Mutating a nanobody against dimethylamine methyltransferase

Target, dimethylamine methyltransferase from Thermodesulfobacteriota: MTHSDAGNYKAKHPSDIKINENIAKAVEKKSIDGMITCADAEIIADALRVTMRDVGLAVDMMEIRISKCQLGLFGYSPEKMIVKPADGVSEVLEKSIREALLNGRLPCTAAWNIATQFGIPKMEVSAACEALKIKVKPCQLGAF

Starting nanobody (both chains are numbered sequentially): EVQLVESGGGLVQAGGSLRLSCVASGIIDEDDIMAWYRQPPGNERDWVATIIDTFTLYADSVKGRFTVSRDNAKNTLYLQMNSLEPEDTATYYCWDLNDLIWGQGTLVTVSS

The two are predicted to dock like this:
């Protein structure tokens, strides 16, 4: 993912300003103790028809932390390393992961797409990545 | 526990109108995000409209024909459907973000 010229000057429309305020309102309603789960952020994005990136920006601006990453990569304190390396990774799954790499890393969006494609839990894709020593980046919400 | 009950469905001819209601049977936060979805026969559930406070969003297929509104005093969400088309035939569901609950649905059939 390369940003050679992402600097478009987009004029904010009144509806865009209102949608950002509604994202913030929804995040405030779903946050607990200054944290919102990745799953709740996804539900907000779907309900308001905005991107996960839009929600992630709102969460960041509000200084709210993201917890319970749906890939199991962070946000389970005090528990750590809740996703163990898979015992084995099928040749087809490994190929799909490696073909989806961007700069040697698997984007969170690609990991979710692979989970859907293979009909497996998102954390099982994470477990495969652990076994293959492949890092997941970036998070769709911008947490990493 | 909050329950959502949809009503107002029925058989209507193309070009007609219906108003659906969704009544919450418990206490619901008046600035909750609520939505209407629909499931055409043999198809997946599709998003129709969302309301948060007074802000509304509509699917392109219903924009200009459907209006979502809310009566907080009655804990009721409405969907006014005008200029109905056979493609609008579906079971319509009410949904609430805060409690992540669905109603049982109300069937709308639009005949030619």
């Amino acid at each position: 993912m390369t940003h050679s010229d992402a600097g478009n000057y987009k004029a904010k429309h009144p509806s865009d300003i209102k949608i950002n305020e509604n994202i913030a309102k929804a995040v405030e309603k779903k946050s607990i103790d200054g944290m919102i789960t990745c799953a709740d952020a996804e539900i907000i994005a779907d309900a308001l028809r905005v991107t996960m990136r839009d929600v992630g920006l709102a969460v960041d601006m509000m200084e709210i932390r993201i917890s319970k990453c749906q890939l199991g990569l962070f946000g389970y304190s005090p528990e750590k390393m809740i996703v163990k390396p898979a015992d084995g990774v099928s040749e087809v799954l490994e190929k799909s992961i490696r073909e989806a790499l961007l700069n040697g890393r698997l984007p969170c969006t690609a990991a979710w797409n692979i989970a859907t494609q293979f009909g497996i839990p998102k954390m099982e894709v994470s477990a495969a990545c652990e076994a293959l020593k492949i890092k997941v980046k970036p998070c769709q919400l911008g947490a990493f | 526990e909050v329950q959502l009950v949809e009503s107002g469905g029925g058989l209507v001819q193309a070009g007609g109108s219906l108003r659906l209601s969704c009544v919450a049977s418990g206490i619901i936060d008046e600035d909750d995000i609520m939505a209407w979805y629909r499931q055409p026969p043999g198809n997946e559930r599709d998003w129709v409209a969302t309301i948060i406070d007074t802000f509304t969003l509509y699917a392109d297929s219903v924009k200009g024909r459907f209006t979502v509104s809310r009566d907080n005093a009655k804990n009721t969400l409405y969907l006014q459907m005008n200029s109905l088309e056979p493609e609008d035939t579906a079971t319509y569901y009410c949904w609430d973000l805060n409690d992540l609950i669905w109603g049982q649905g109300t069937l709308v059939t639009v005949s030619s």

All structures and binding effects here are computed, and none has been tested by experiment.

1. What happens when the nanobody's Asp29 in CDR1 changes to Ile and Thr50 in CDR2 to Pro? It is predicted to bind far worse, so the starting design remains the template, the best design so far. In the template, Asp29 forms a salt bridge with target Lys29, and Thr50 hydrogen-bonds to the backbone of target Ala47. Neither new side chain can do the same, but the variant has no reliable pose, and either mutation could be responsible.

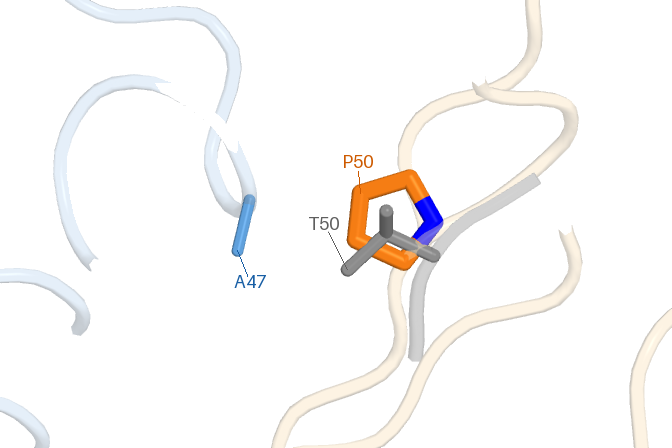
Thr50 to Pro near target Ala47, with the old side chain gray, the new one orange and the target blue. Each close-up shows one of several predicted models, with close polar atoms joined by dashes; the text follows the consensus of the predictions, so the two can differ.

2. How does the nanobody fare with Ile33 to Leu in CDR1 and Ile52 to Phe in CDR2? Computed binding stays about level, and the template stands. Leu33 keeps target Leu48 and adds Ala47, while the larger Phe52 keeps target Asn22 and Lys25 and adds Ala26. Elsewhere, nanobody Tyr37 gains a hydrogen bond to target Asp46, and nanobody Phe55 leaves target Ile19. The added packing brings no net benefit.

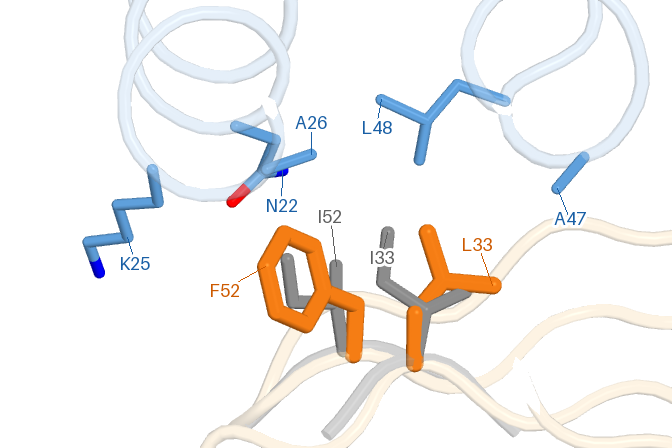
Ile52 to Phe and Ile33 to Leu, with target Asn22, Lys25, Ala26, Ala47 and Leu48.

3. What if Asp29 to Ile is paired with Phe55 to His in CDR2? The pair is predicted to be harmful and is dropped. The template's Phe55 lies against target Ile19 and Asn22, and histidine offers a smaller, more polar ring. The charge facing target Lys29 also disappears. Either loss could matter, and the model gives no dependable placement to separate them.

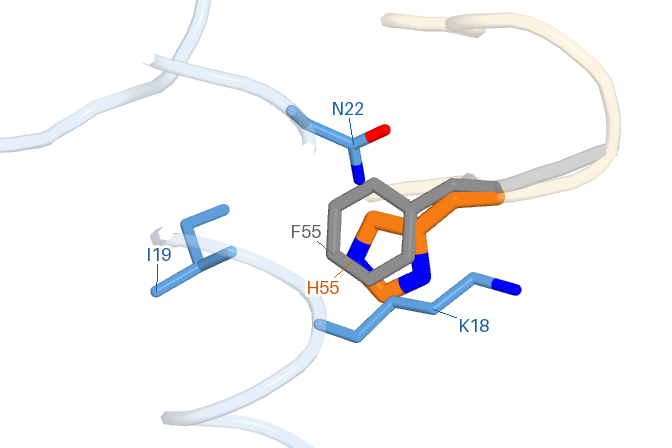
Phe55 to His, overlaid on the template's pose, with target Lys18, Ile19 and Asn22.

4. What comes of Asp31 to Tyr in CDR1 with Leu57 to Trp in CDR2? The modelled interface deteriorates sharply, leaving no trustworthy pose, and the template is unchanged. Asp31 had packed against target Lys25 and formed a salt bridge with it, while Leu57 had rested on target Leu48. Lost charge pairing or crowding by the large rings could each explain the result.

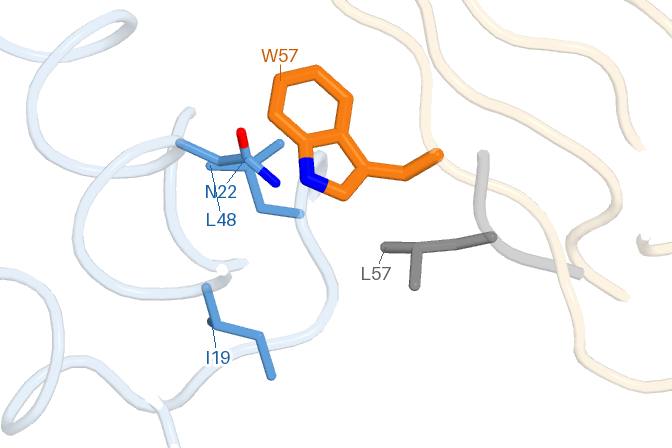
Leu57 to Trp, with target Ile19, Asn22 and Leu48.

5. What does Ile33 to Leu do alongside Leu100 to Thr in CDR3? The variant is predicted to bind better and becomes the template. Leu33 again reaches target Ala47 as well as Leu48. Thr100 gives up the leucine's contact with target Ile43 and finds no steady partner, but nanobody Leu97 now packs against target Ile44. Hydrophobic residues may sit better on this helix as a result, though neither mutation can take sole credit.

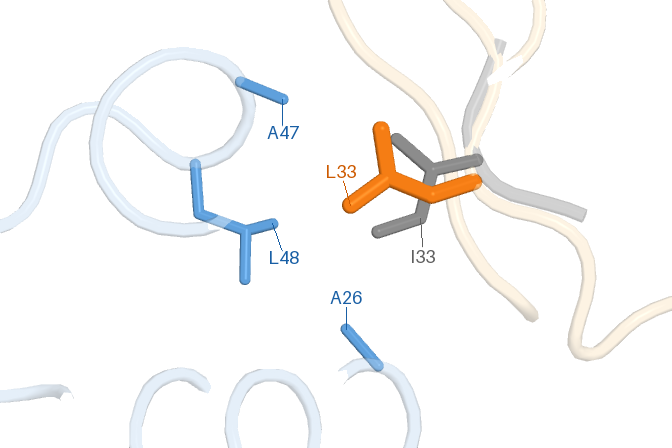
Ile33 to Leu, with target Ala26, Ala47 and Leu48.

6. What is the effect of Phe55 to Lys alone? Computed binding goes down steeply, no convincing pose emerges, and the mutation is discarded. In this template the ring lies against target Lys18, Ile19 and Asn22. Lysine replaces that broad nonpolar surface with a positive charge near a target lysine. Together with the histidine variant, this suggests that the position prefers a hydrophobic ring.

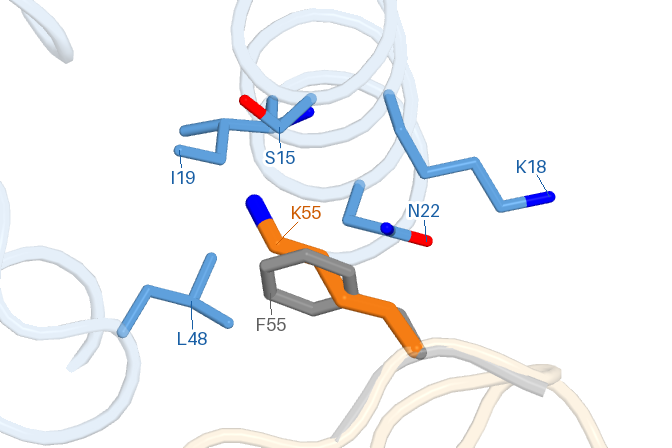
Phe55 to Lys, overlaid on the template's pose, with target Ser15, Lys18, Ile19, Asn22 and Leu48.

7. How do Leu33 to Val and, in CDR3, Asn98 to Phe play out? Together they are predicted to be harmless but no help, so the template stays. The shorter Val33 keeps target Leu48 and loses Ala47. Phe98 packs against target Lys29, whereas Asn98 only grazed Lys29 and Lys30. Nanobody Thr100 gains a hydrogen bond to target Lys30, but nanobody Asp32 and Asp53 lose their salt bridges to target Lys29 and Lys25, respectively. Gains and losses may cancel.

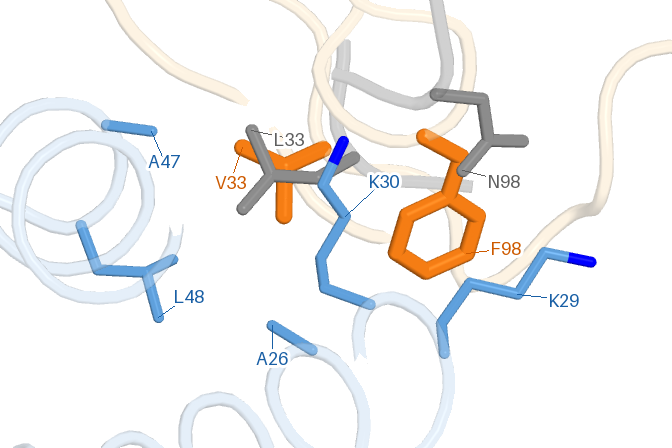
Leu33 to Val and Asn98 to Phe, with target Ala26, Lys29, Lys30, Ala47 and Leu48.

8. What follows from Asp31 to Gln with Asp53 to Gln in CDR2? The nanobody is predicted to bind much worse, its placement becomes uncertain, and neither mutation is kept. Both aspartates had formed salt bridges with target Lys25. Glutamine can hydrogen-bond but is neutral, so polarity alone seems insufficient around this lysine.

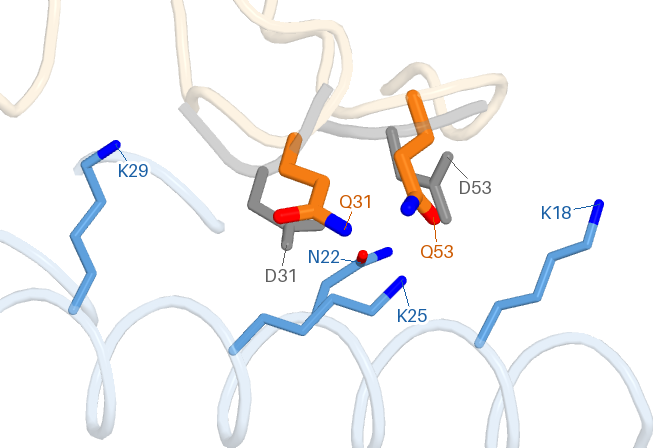
Asp53 to Gln and Asp31 to Gln, with target Lys18, Asn22, Lys25 and Lys29.

9. What about Ile52 to Met with Leu97 to His in CDR3? The modelled interface deteriorates, and the template is retained. Met52 touches target Asn22 and Lys25, as isoleucine did. Leu97 had bridged two helices through target Ala26, Lys30, Ile43 and Ile44, but His97 packs only against Lys29 and Lys30, with a backbone hydrogen bond to the latter. Nanobody Tyr37 gains its bond to target Asp46, while nanobody Leu57 loses target Leu48. Lost hydrophobic packing is a plausible cause, although the methionine may contribute.

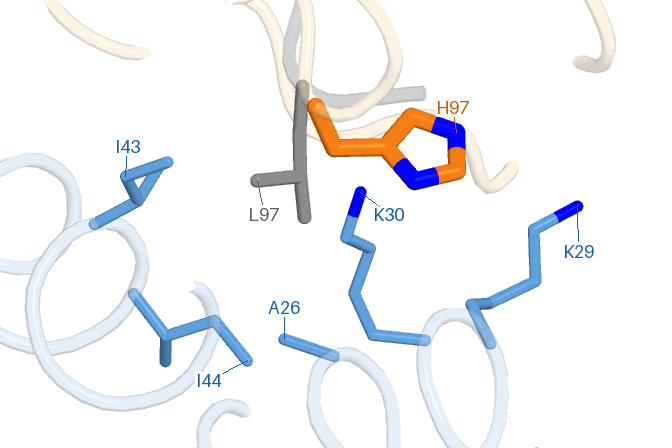
Leu97 to His, with target Ala26, Lys29, Lys30, Ile43 and Ile44.

10. How does Leu97 to Ile compare with the template? Computed binding is essentially unchanged, and leucine stays. Ile97 keeps target Ala26, Lys30 and Ile44, trades Ile43 for Lys29, and makes a backbone hydrogen bond to Lys30. Nanobody Tyr37 again bonds to target Asp46. Unlike histidine, isoleucine still spans both helices, which may be why it is tolerated.

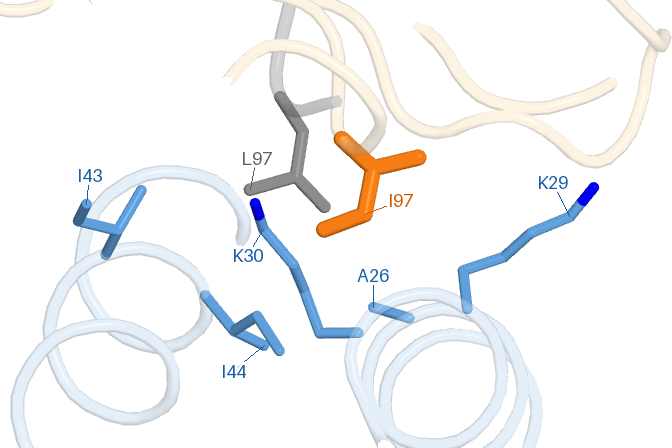
Leu97 to Ile, with target Ala26, Lys29, Lys30, Ile43 and Ile44.

11. What does Asp53 to Tyr do by itself? It is predicted to be harmful and is not carried forward. A bulky neutral ring replaces the carboxylate paired with target Lys25, and the model finds no clear binding position. The charge probably matters, though the similar loss of this salt bridge amid other changes in trial 7 suggests that it can be offset.

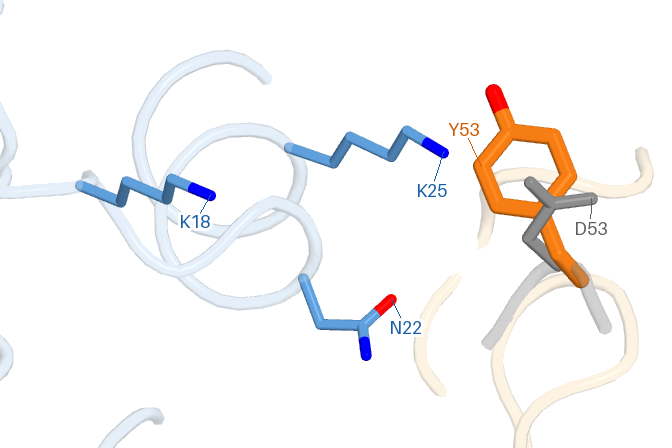
Asp53 to Tyr, with target Lys18, Asn22 and Lys25.

12. What happens with Thr50 to Pro on its own? Computed binding goes up, and this variant becomes the template. The hydrogen bond to the backbone of target Ala47 is gone, and proline only brushes that residue. Nanobody Thr100 gains a hydrogen bond to target Lys30, while nanobody Leu57 loses target Leu48. These contacts do not clearly explain the gain. The result points toward Asp29 to Ile as the problem in trial 1, although the template differed then.

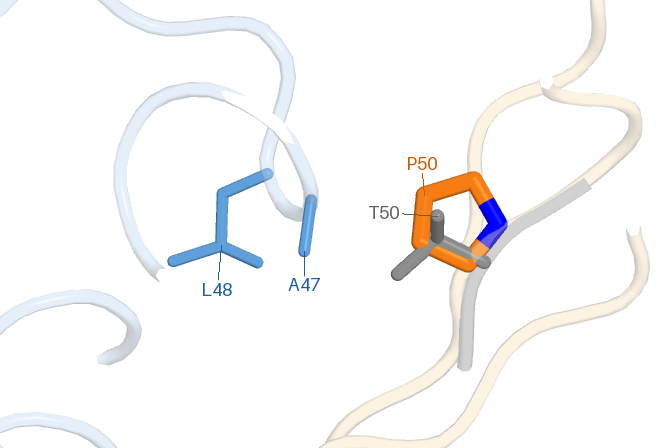
Thr50 to Pro, with target Ala47 and Leu48.

13. How does Ile52 to Phe behave on this template? The nanobody is predicted to bind far worse, with no credible pose, so isoleucine stays against target Asn22 and Lys25. The same ring was tolerated in trial 2, before Pro50 and Thr100 were present. Perhaps the nearby proline leaves CDR2 less able to accommodate it.

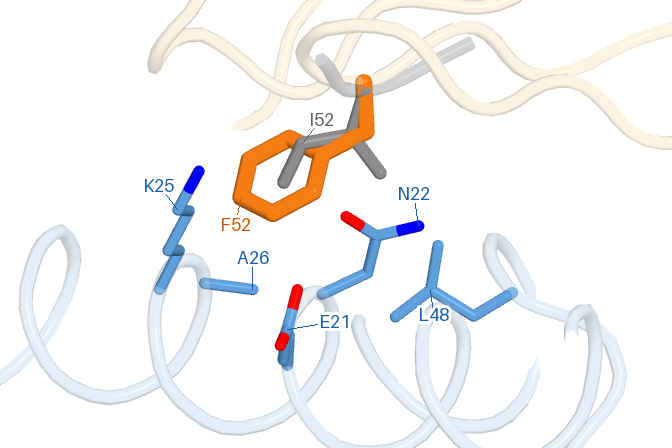
Ile52 to Phe, with target Glu21, Asn22, Lys25, Ala26 and Leu48.

14. What if Ile52 to Phe comes with Glu30 to Asp in CDR1? Computed binding again goes down sharply, the pose is unresolved, and the template holds. Nanobody Glu30 has no lasting target contact, and shortening it evidently does not make up for Phe52, which produced a large drop by itself.

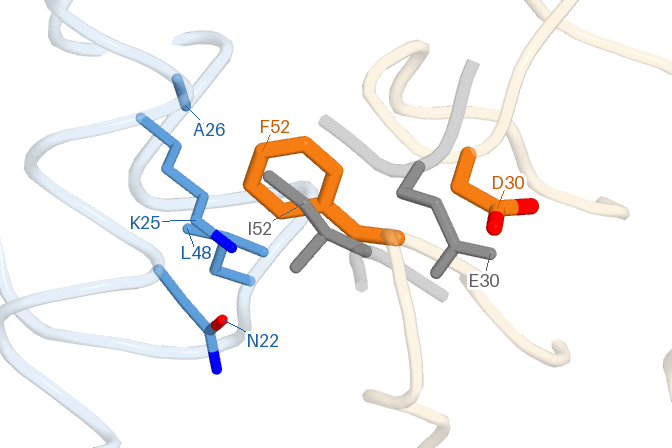
Ile52 to Phe and Glu30 to Asp, with target Asn22, Lys25, Ala26 and Leu48.

15. What results from Asp29 to Glu with Leu33 to Ile? The modelled interface deteriorates greatly, and both mutations are dropped. Glu29 keeps the charge but loses the salt bridge to target Lys29. Nanobody Asp31 switches to that lysine and abandons target Lys25. Ile33 keeps target Leu48 but trades Ala47 for Ala26, and nanobody Phe55 loses target Leu48. Side-chain length may matter to this charge network, though the two mutations cannot be separated.

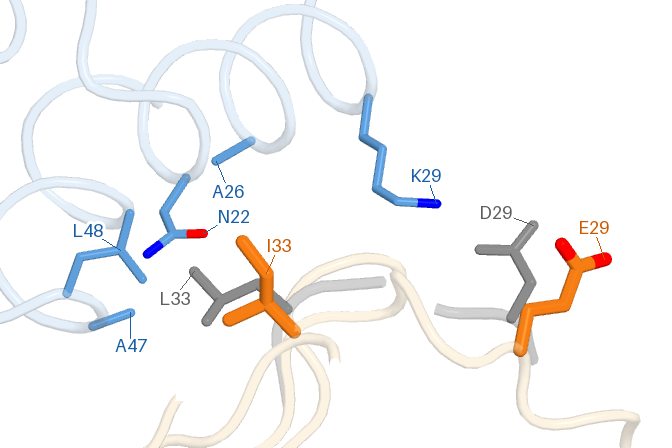
Leu33 to Ile and Asp29 to Glu, with target Asn22, Ala26, Lys29, Ala47 and Leu48.

16. What do Asn98 to Leu and Asp99 to Glu do in CDR3? They are predicted to be helpful and enter the template. Where Asn98 only skimmed target Lys29 and Lys30, Leu98 packs against Lys29 and makes a backbone hydrogen bond to Lys30. A lysine's long carbon chain can suit a nonpolar partner. Position 99 has no steady contact before or after, so the contacts point to Leu98, but it is not tested alone.

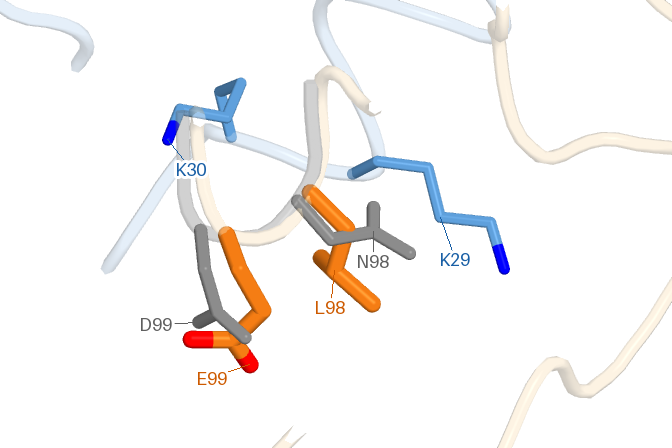
Asn98 to Leu and Asp99 to Glu, with target Lys29 and Lys30.

The best design overall carries Ile33 to Leu, Thr50 to Pro, Asn98 to Leu, Asp99 to Glu and Leu100 to Thr. It is predicted to bind far better than the start, with moderate confidence in its interface.

Final nanobody: EVQLVESGGGLVQAGGSLRLSCVASGIIDEDDLMAWYRQPPGNERDWVAPIIDTFTLYADSVKGRFTVSRDNAKNTLYLQMNSLEPEDTATYYCWDLLETIWGQGTLVTVSS

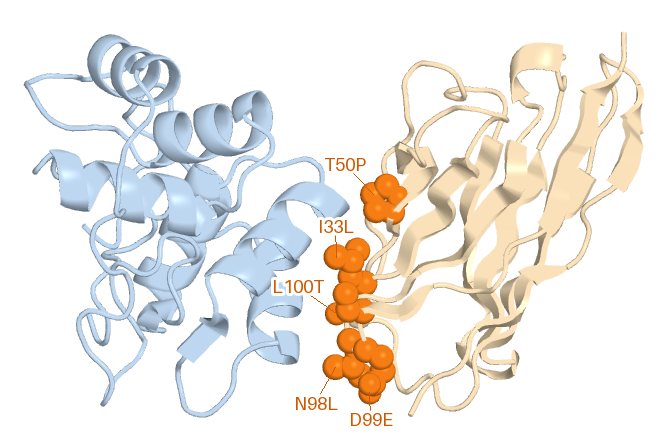
The final complex, with the target pale blue, the nanobody pale orange and the mutated side chains as orange spheres.

Against this target, the predictions favor short acidic side chains facing its lysines: nanobody Asp31 and Asp53 at target Lys25, and nanobody Asp29 and Asp32 at target Lys29. Target Lys30 takes hydrogen bonds from nanobody Leu98, through the backbone, and Thr100.

They also favor nonpolar packing across both helices. An aliphatic residue at nanobody position 97, Leu or Ile, spans target Ala26, Lys30 and Ile44, and nanobody Leu98 lies against target Lys29. Nanobody Trp95 covers target Ile43 and Ala47, while nanobody Leu33 and Phe55 meet target Leu48. Nanobody Ile52 rests on target Asn22 and Lys25, and nanobody Trp47 and Leu57 on the target's loop residue Arg49. Proline is preferred to threonine at nanobody position 50, despite the lost hydrogen bond.

The predictions argue against replacing the nanobody's Asp29, Asp31 or Asp53, putting a polar or positive residue at 55 or histidine at 97, and combining Phe52 with Pro50. The warnings at 29, 31 and 97 are less certain, because they rest on paired mutations.